Student: The target is a DUF1284 domain-containing protein from Clostridium.

Target sequence: MLKLRPHHINCLFFYRGNGYSKEFVDKMSEIHKKIKLDPRCRVLIVNGCDDICVSCPNRDEGKCVTENKVIGLDNKTLKEFGLELKEYNFSDFIENIYSIYTESNLYTICSECEWFKKGICKKEIIEEHKRYWIK

Starting minibinder sequence: NEIIRRIIRILLSILRILNDILFFLYKRKEKNSDSGYHSKIKKIKDIIYRIKSIIFSLIRRLRRLQ

Folding the sequences together gives this model.
Amino acid sequence: MLKLRPHHINCLFFYRGNGYSKEFVDKMSEIHKKIKLDPRCRVLIVNGCDDICVSCPNRDEGKCVTENKVIGLDNKTLKEFGLELKEYNFSDFIENIYSIYTESNLYTICSECEWFKKGICKKEIIEEHKRYWIK
Amino acid sequence: NEIIRRIIRILLSILRILNDILFFLYKRKEKNSDSGYHSKIKKIKDIIYRIKSIIFSLIRRLRRLQ
């Protein structure tokens, strides 16, 4: 079962192959490809480090180096999309979140994220990525 | 099942409208630094988030009926 911390739902929406390291990119690309091929993949929404974090160079003793900021992104994601720390099909995220994703969601959740500040996750690609995931 | 799909589409459309309202409030908060003003906006946002949570729950229940 895939474990995801909440804000990684947003990261997977915007993912285009960027990452902190080869190990992170390899892991993220693996997960991204798996869920695209099988959207009914079971996902457990977890608090704290998830299956993506295992390969992240910013992980230290089971926590992210910027854990306080990342917890904020997680809480905003849970609130924004009415999510709980439980199991879902990834198709639930595609159908209920990605299909209606807007710059409001991006700015509300990700305004303090370094990837957002760098312009990697940006409003100009939202419609293209909605089409990618809905197909 | 077509009726259920239509209801879900309506609920998703309501969520989009609520997201537009939240973005409007975000832009107003960005332009105004008065803390009393921000407290009132927070109350409005909390109500909208509660409504969104209910709508997401309804959508998930309706999809399980299909």

Tutor: All structures and binding effects here are computed predictions, not measurements.

Student: What do I55L and F56W do in the binder's second helix?

Tutor: They bring a large predicted loss. Binder Phe56 rests against target Phe81 and Asn96, while binder Ile55 has no lasting contact. Tryptophan may be too bulky for that spot, but the mutant cannot be placed reliably on the target, and neither replacement is tested alone. The starting design remains the parent sequence.

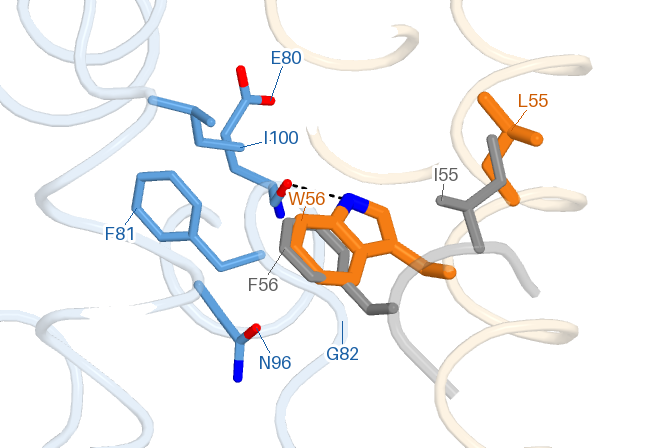
F56W and I55L near target Glu80, Phe81, Asn96 and Ile100, with old side chains gray, new ones orange and target residues blue. In every panel, a dashed line is a polar contact in that particular model; the text goes by what most predictions agree on, which may be fewer bonds.

Student: How about L12K and F23L in the first helix, with S53R and I55L in the second?

Tutor: Predicted binding is improved. Binder Leu12 simply touches target Ile100; Lys12 keeps that contact and adds hydrogen bonds to target Ser99 and the Glu95 backbone. A long carbon chain with a polar tip plausibly suits this mixed surface.

Binder Leu23 meets target Glu103, Ser104 and Tyr107, as phenylalanine does, and binder Arg53 and Leu55 have no consistent partners. Elsewhere, binder Arg60 gains a hydrogen bond to the target's Phe81 backbone, binder Asp46 loses its salt bridge to target Lys79, and binder Phe56 leaves target Asn96. No single replacement can take the credit, and all four enter the parent sequence.

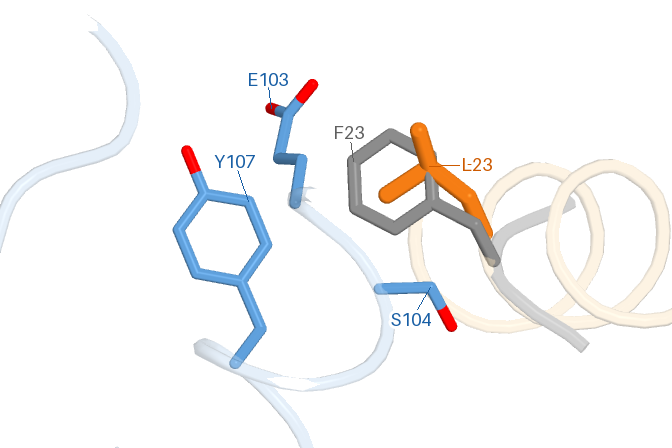
F23L beside target Glu103, Ser104 and Tyr107.

Student: What happens with L22D, Y49F and F56W?

Tutor: This mutant comes out far behind in the prediction. Binder Tyr49 lies against target Lys79 and Glu80 and hydrogen-bonds to the latter, and phenylalanine lacks its hydroxyl. Binder Leu22 grazes that same glutamate, so aspartate could be repelled. Tryptophan may again crowd target Phe81.

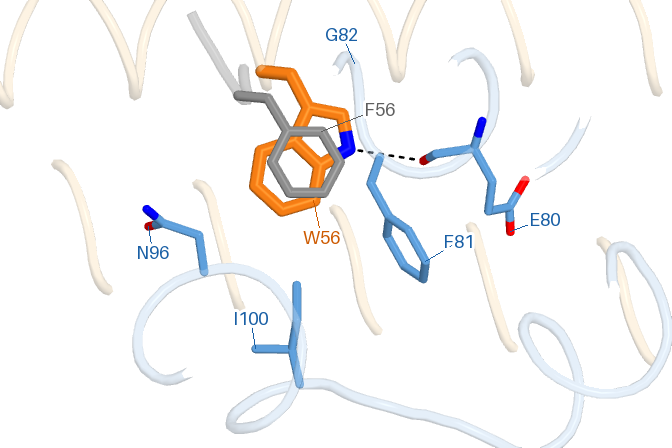
F56W with target Glu80, Phe81, Gly82, Asn96 and Ile100.

Student: And L22S with R63Y?

Tutor: The pair underperforms badly in silico. Binder Arg63, near the end of the second helix, forms a salt bridge with target Glu95 and a hydrogen bond with target Asn96. Tyrosine cannot supply the charge. Serine at binder position 22 also removes a hydrophobic side chain that might support the binder's own fold.

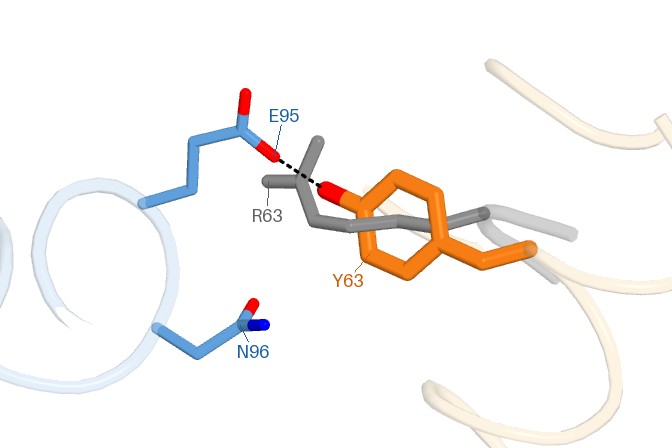
R63Y next to target Glu95 and Asn96.

Student: What about two arginines, Y26R and K52R?

Tutor: Predicted binding is sharply reduced. The binder gives up the Tyr26 ring that leans on target Tyr107. Binder Lys52 holds target Glu80 through a salt bridge and a backbone hydrogen bond; arginine keeps the charge, but its broader tip may fit differently. With no dependable model of this complex, either could be responsible.

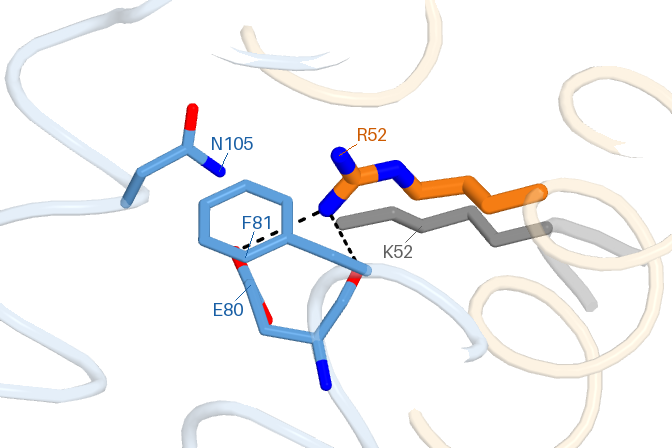
K52R among target Glu80, Phe81 and Asn105.

Student: How does L23R with Y49D fare?

Tutor: It shows a large predicted loss. Aspartate at binder position 49 puts a negative charge where tyrosine hydrogen-bonds to target Glu80, which suggests repulsion. Arginine at binder position 23 may also fit less neatly than leucine against target Glu103, Ser104 and Tyr107.

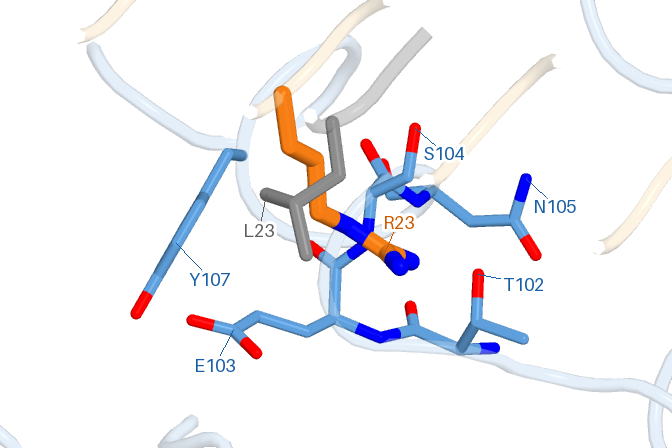
L23R, overlaid on the parent's pose, near target Glu103, Ser104 and Tyr107.

Student: Suppose the replacements are L15H, R16E, L23I and K52S.

Tutor: That mutant falls far behind in the prediction. Binder Leu15 and Arg16 both contact target Ile100, and histidine and glutamate probably cover that hydrophobic residue less well. Serine cannot reproduce binder Lys52's salt bridge to target Glu80, and isoleucine changes the shape facing target Tyr107. Their separate effects are unknown.

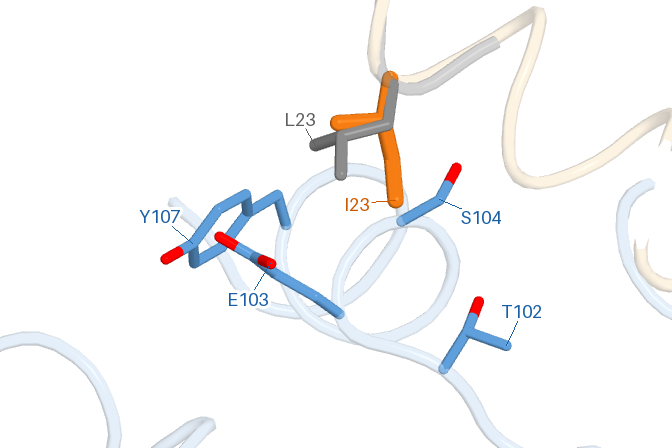
L23I, superimposed on the parent's pose, with target Thr102, Glu103, Ser104 and Tyr107.

Student: What comes of K12N and K52Y?

Tutor: This mutant outperforms the parent sequence in silico, and the binder shifts on the target. Binder Tyr52 trades lysine's bonds to target Glu80 for contact with target Phe81, Asn96 and Ile97, plus a hydrogen bond to the Asn96 backbone. An aromatic ring plausibly suits this partly hydrophobic patch. Binder Asn12 keeps the bond to the target's Glu95 backbone and adds one to Asn96, giving up Ser99 and Ile100.

Binder Tyr49 and Arg53 now reach target Gly82, and the arginine also meets target Glu84. Meanwhile, binder Asn19 and Tyr49 lose their hydrogen bonds to target Ser104 and Glu80 respectively, and binder Tyr26 leaves target Tyr107. Both replacements are carried forward, though their contributions cannot be separated.

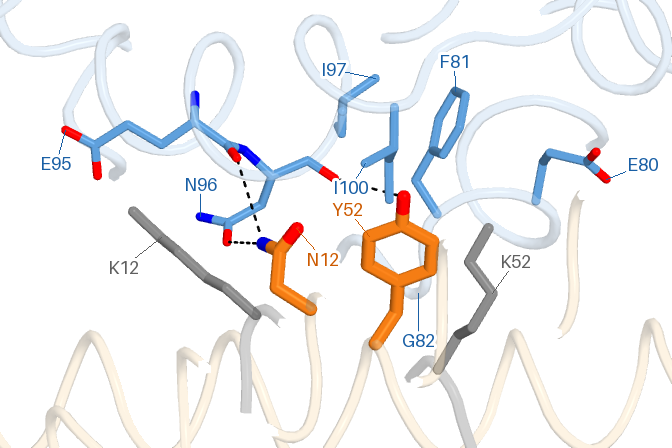
K52Y and K12N, with the old binder laid onto the new pose, near target Glu80, Phe81, Glu95, Asn96 and Ile97.

Student: From there, what do Y26R and Y49F do?

Tutor: They greatly reduce predicted binding. Binder Tyr26 now sits against target Ser104, and binder Tyr49 against target Lys79 and Gly82. Arginine may be a poor substitute for a ring. Phenylalanine could in principle keep the contacts at position 49, so these offer no clear reason for a cost there.

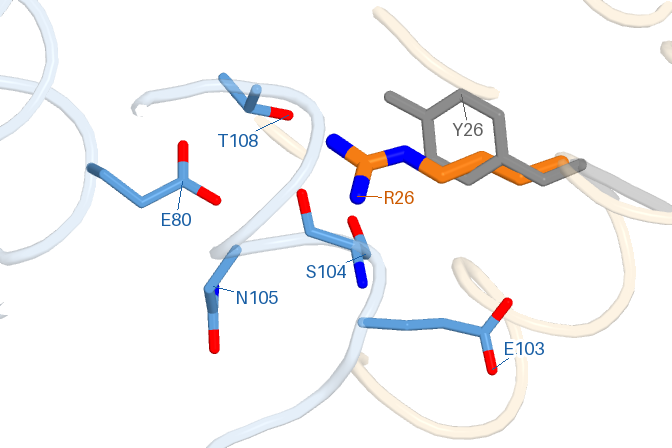
Y26R, placed on the parent's pose, near target Glu103, Ser104, Asn105 and Thr108.

Student: What about Y26N, Y52F and R53H?

Tutor: The predicted loss is large. Binder Arg53 forms a salt bridge with target Glu84 in the parent sequence, which the shorter, mostly neutral histidine is unlikely to keep. Binder Phe52 lacks the hydroxyl that probably bonds to the target's Asn96 backbone, and binder Asn26 offers less surface to target Ser104.

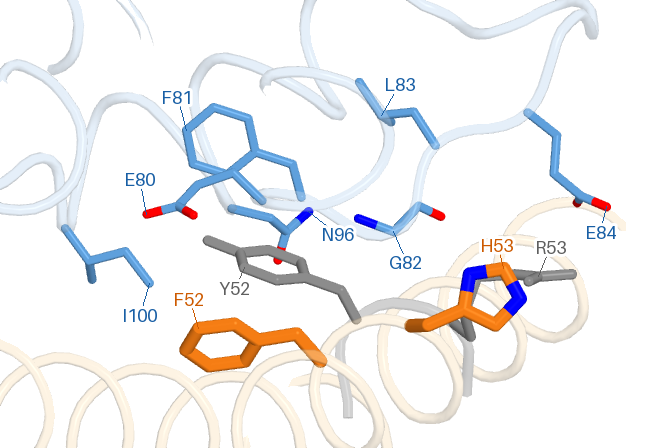
Y52F and R53H, overlaid on the parent's pose, with target Phe81, Gly82, Glu84 and Asn96.

Student: And L23T, R53Y and R60I?

Tutor: Together they underperform by a wide margin in silico. Tyrosine removes the charge that binder Arg53 presents to target Glu84. Isoleucine's side chain cannot replace binder Arg60's hydrogen bond to the target's Glu87 backbone. Threonine is smaller than binder Leu23, which touches target Thr102, Glu103 and Ser104, and is less suited to a helix. Any of these may contribute.

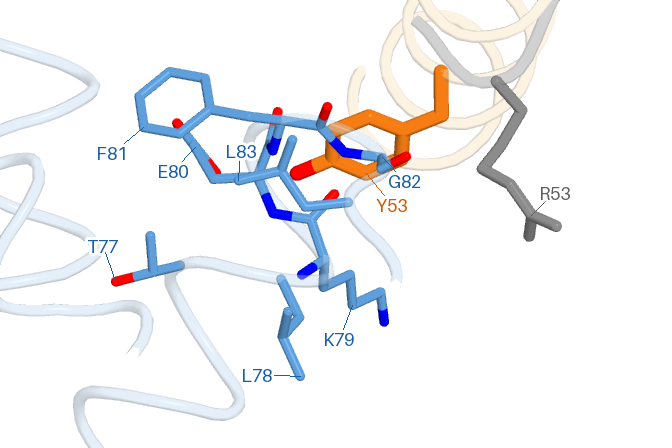
R53Y, set on the parent's pose, beside the target stretch from Thr77 to Leu83.

Student: How do L15R and R16K compare with the parent sequence?

Tutor: They come out far behind in the prediction. Both binder positions lie against target Ile100, and binder Arg16 also hydrogen-bonds to the target's Ser99 backbone. A charge in place of leucine may be unwelcome beside isoleucine, and lysine may not reach that backbone as arginine does.

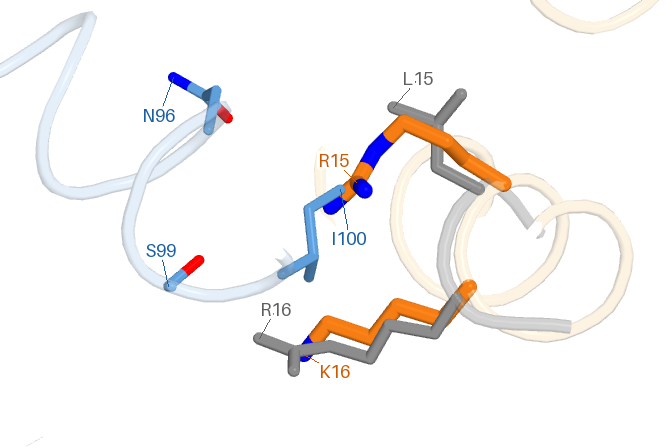
L15R and R16K, superimposed on the parent's pose, with target Asn96, Ser99 and Ile100.

Student: What of Y49F, Y52N and I59A, all in the second helix?

Tutor: Predicted binding is much reduced. Asparagine removes the binder ring that meets target Phe81, Asn96 and Ile97, a plausible cause. However, alanine also trims binder Ile59, which brushes target Asp92 and Asn96, and binder Tyr49 loses its hydroxyl. No trustworthy arrangement emerges to show the new contacts.

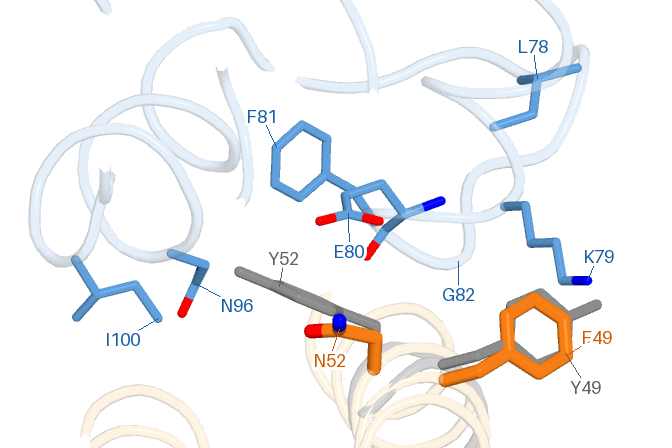
Y52N and Y49F, placed on the parent's pose, near target Lys79, Phe81, Gly82 and Asn96.

Student: What is the result of L15I, Y52F, R60Q and R63Q?

Tutor: It is a large predicted loss. Binder Arg63 now touches target Asn89 and pairs with target Asp92, a salt bridge that neutral glutamine cannot form. The mutant also drops the hydroxyl of binder Tyr52, shortens binder Arg60 and reshapes a side chain next to target Ile100, so the cause may be shared.

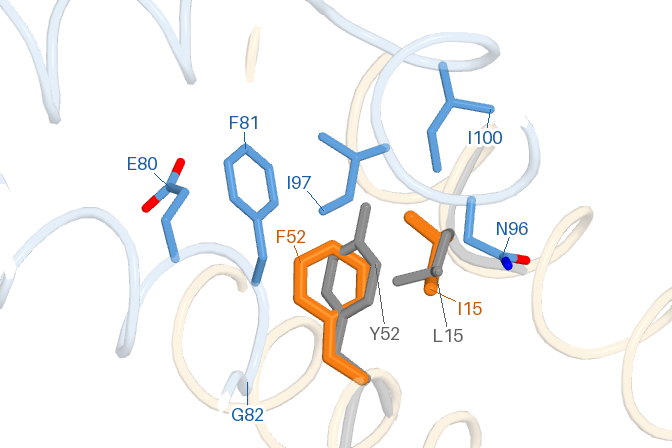
Y52F and L15I, overlaid on the parent's pose, with target Phe81, Asn96, Ile97 and Ile100.

Student: How about N19L, R60D and R63T?

Tutor: This mutant strongly underperforms in silico. Binder Arg60 lies near the like-charged target Lys86, so aspartate might seem attractive. Yet it probably forfeits the bond to the target's Glu87 backbone, while threonine removes the salt bridge to target Asp92. Leucine also replaces polar binder Asn19 beside target Thr102, so the charge reversal cannot be judged alone.

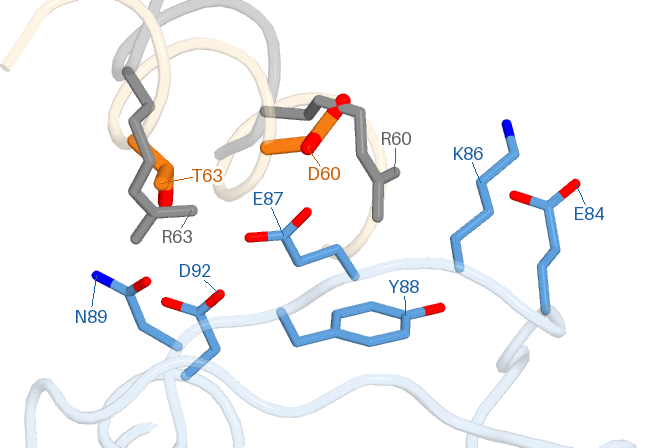
R60D and R63T, set on the parent's pose, near target Lys86, Glu87, Asn89 and Asp92.

Student: And N12A, Y49M and R60V?

Tutor: They land far behind in the prediction. Alanine lacks the amide with which binder Asn12 can bond to target Glu95 and Asn96, and valine has no polar tip for the target's Glu87 backbone. Methionine puts a flexible chain in place of the ring beside target Lys79 and Gly82. Lost hydrogen bonds are one plausible explanation.

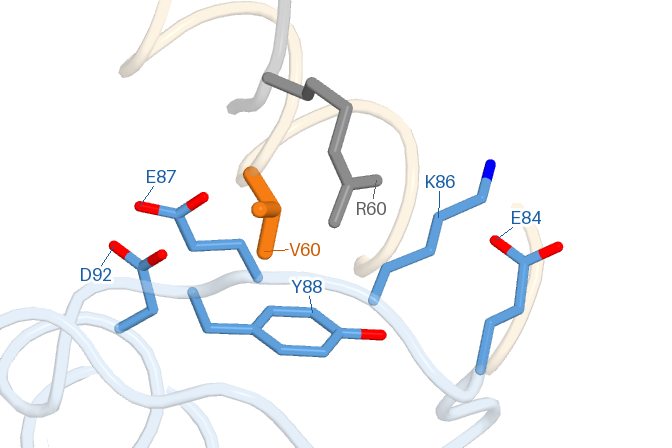
R60V, superimposed on the parent's pose, with target Lys86, Glu87 and Tyr88.

Student: What do N12K, N19Q and K31R do in the first helix?

Tutor: They give a predicted gain. Binder Lys12 keeps the hydrogen bond to the target's Glu95 backbone and exchanges the bond to target Asn96 for a salt bridge with Glu95 and contact with Ile100. Binder Gln19, longer than asparagine, adds a hydrogen bond to target Thr102 and touches target Ser104. Extra reach may help at both positions, though neither is isolated. Binder position 31 has no regular partner before or after.

Binder Tyr26 regains target Tyr107 and hydrogen-bonds to target Thr108, while binder Glu30 bonds to that same Tyr107. Binder Leu15 and Arg16 leave target Ile100, and binder Tyr52 loses its bond to the target's Asn96 backbone. All three replacements are kept.

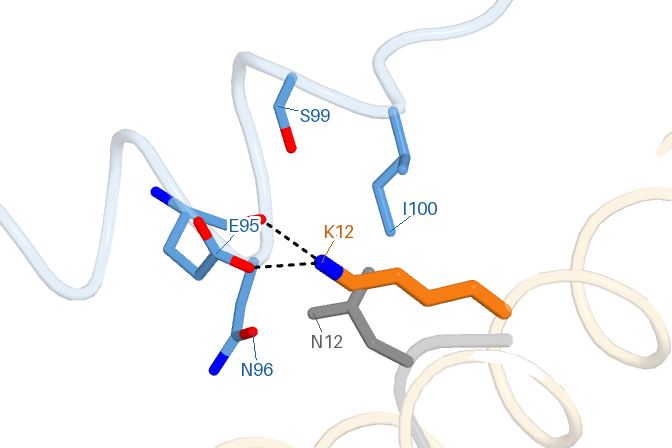
N12K beside target Glu95, Asn96, Ser99 and Ile100.

Student: Which design is best overall?

Tutor: That mutant, which comes out far ahead of the start in the prediction and has a confidently modelled interface. Relative to the start, it carries L12K, N19Q, F23L, K31R, K52Y, S53R and I55L.

Final sequence: NEIIRRIIRILKSILRILQDILLFLYKRKERNSDSGYHSKIKKIKDIIYRIYRILFSLIRRLRRLQ

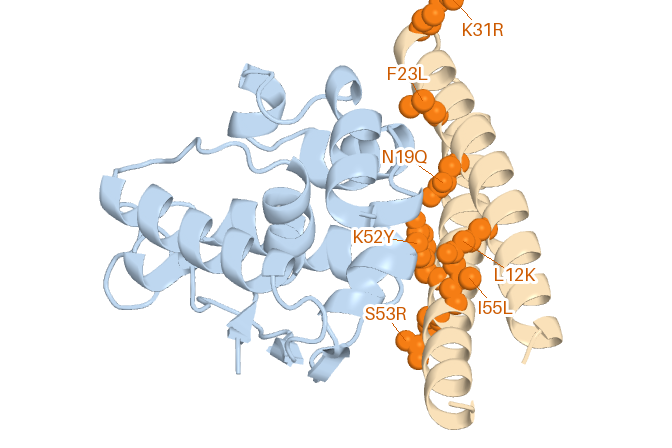
The whole final complex, with the target pale blue, the binder pale orange and side chains that differ from the start as orange spheres.

Student: So what does this target want from a binder?

Tutor: The predictions favor an aromatic center on the second helix. Binder Phe56 nestles among target Leu83, Tyr88, Asp92, Phe93, Asn96 and Ile97. Binder Tyr52 meets target Glu80 and Phe81 and hydrogen-bonds to target Asn105, while binder Tyr49 covers target Lys79 and Gly82. Around these, positive side chains suit the target's acids: binder Lys12, Arg53 and Arg63 pair with target Glu95, Glu84 and Asp92 respectively.

Along the target stretch from Thr102 to Thr108, the predictions favor a mixed first-helix face, with polar Gln19 and Glu30, hydrophobic Leu23 and aromatic Tyr26.

They disfavor mutants that enlarge binder Phe56, replace its neighboring tyrosines or Tyr26, remove the arginines at 53, 60 or 63, or put acids near target Glu80. Since every mutant combines replacements, these preferences are inferred from combinations rather than established residue by residue.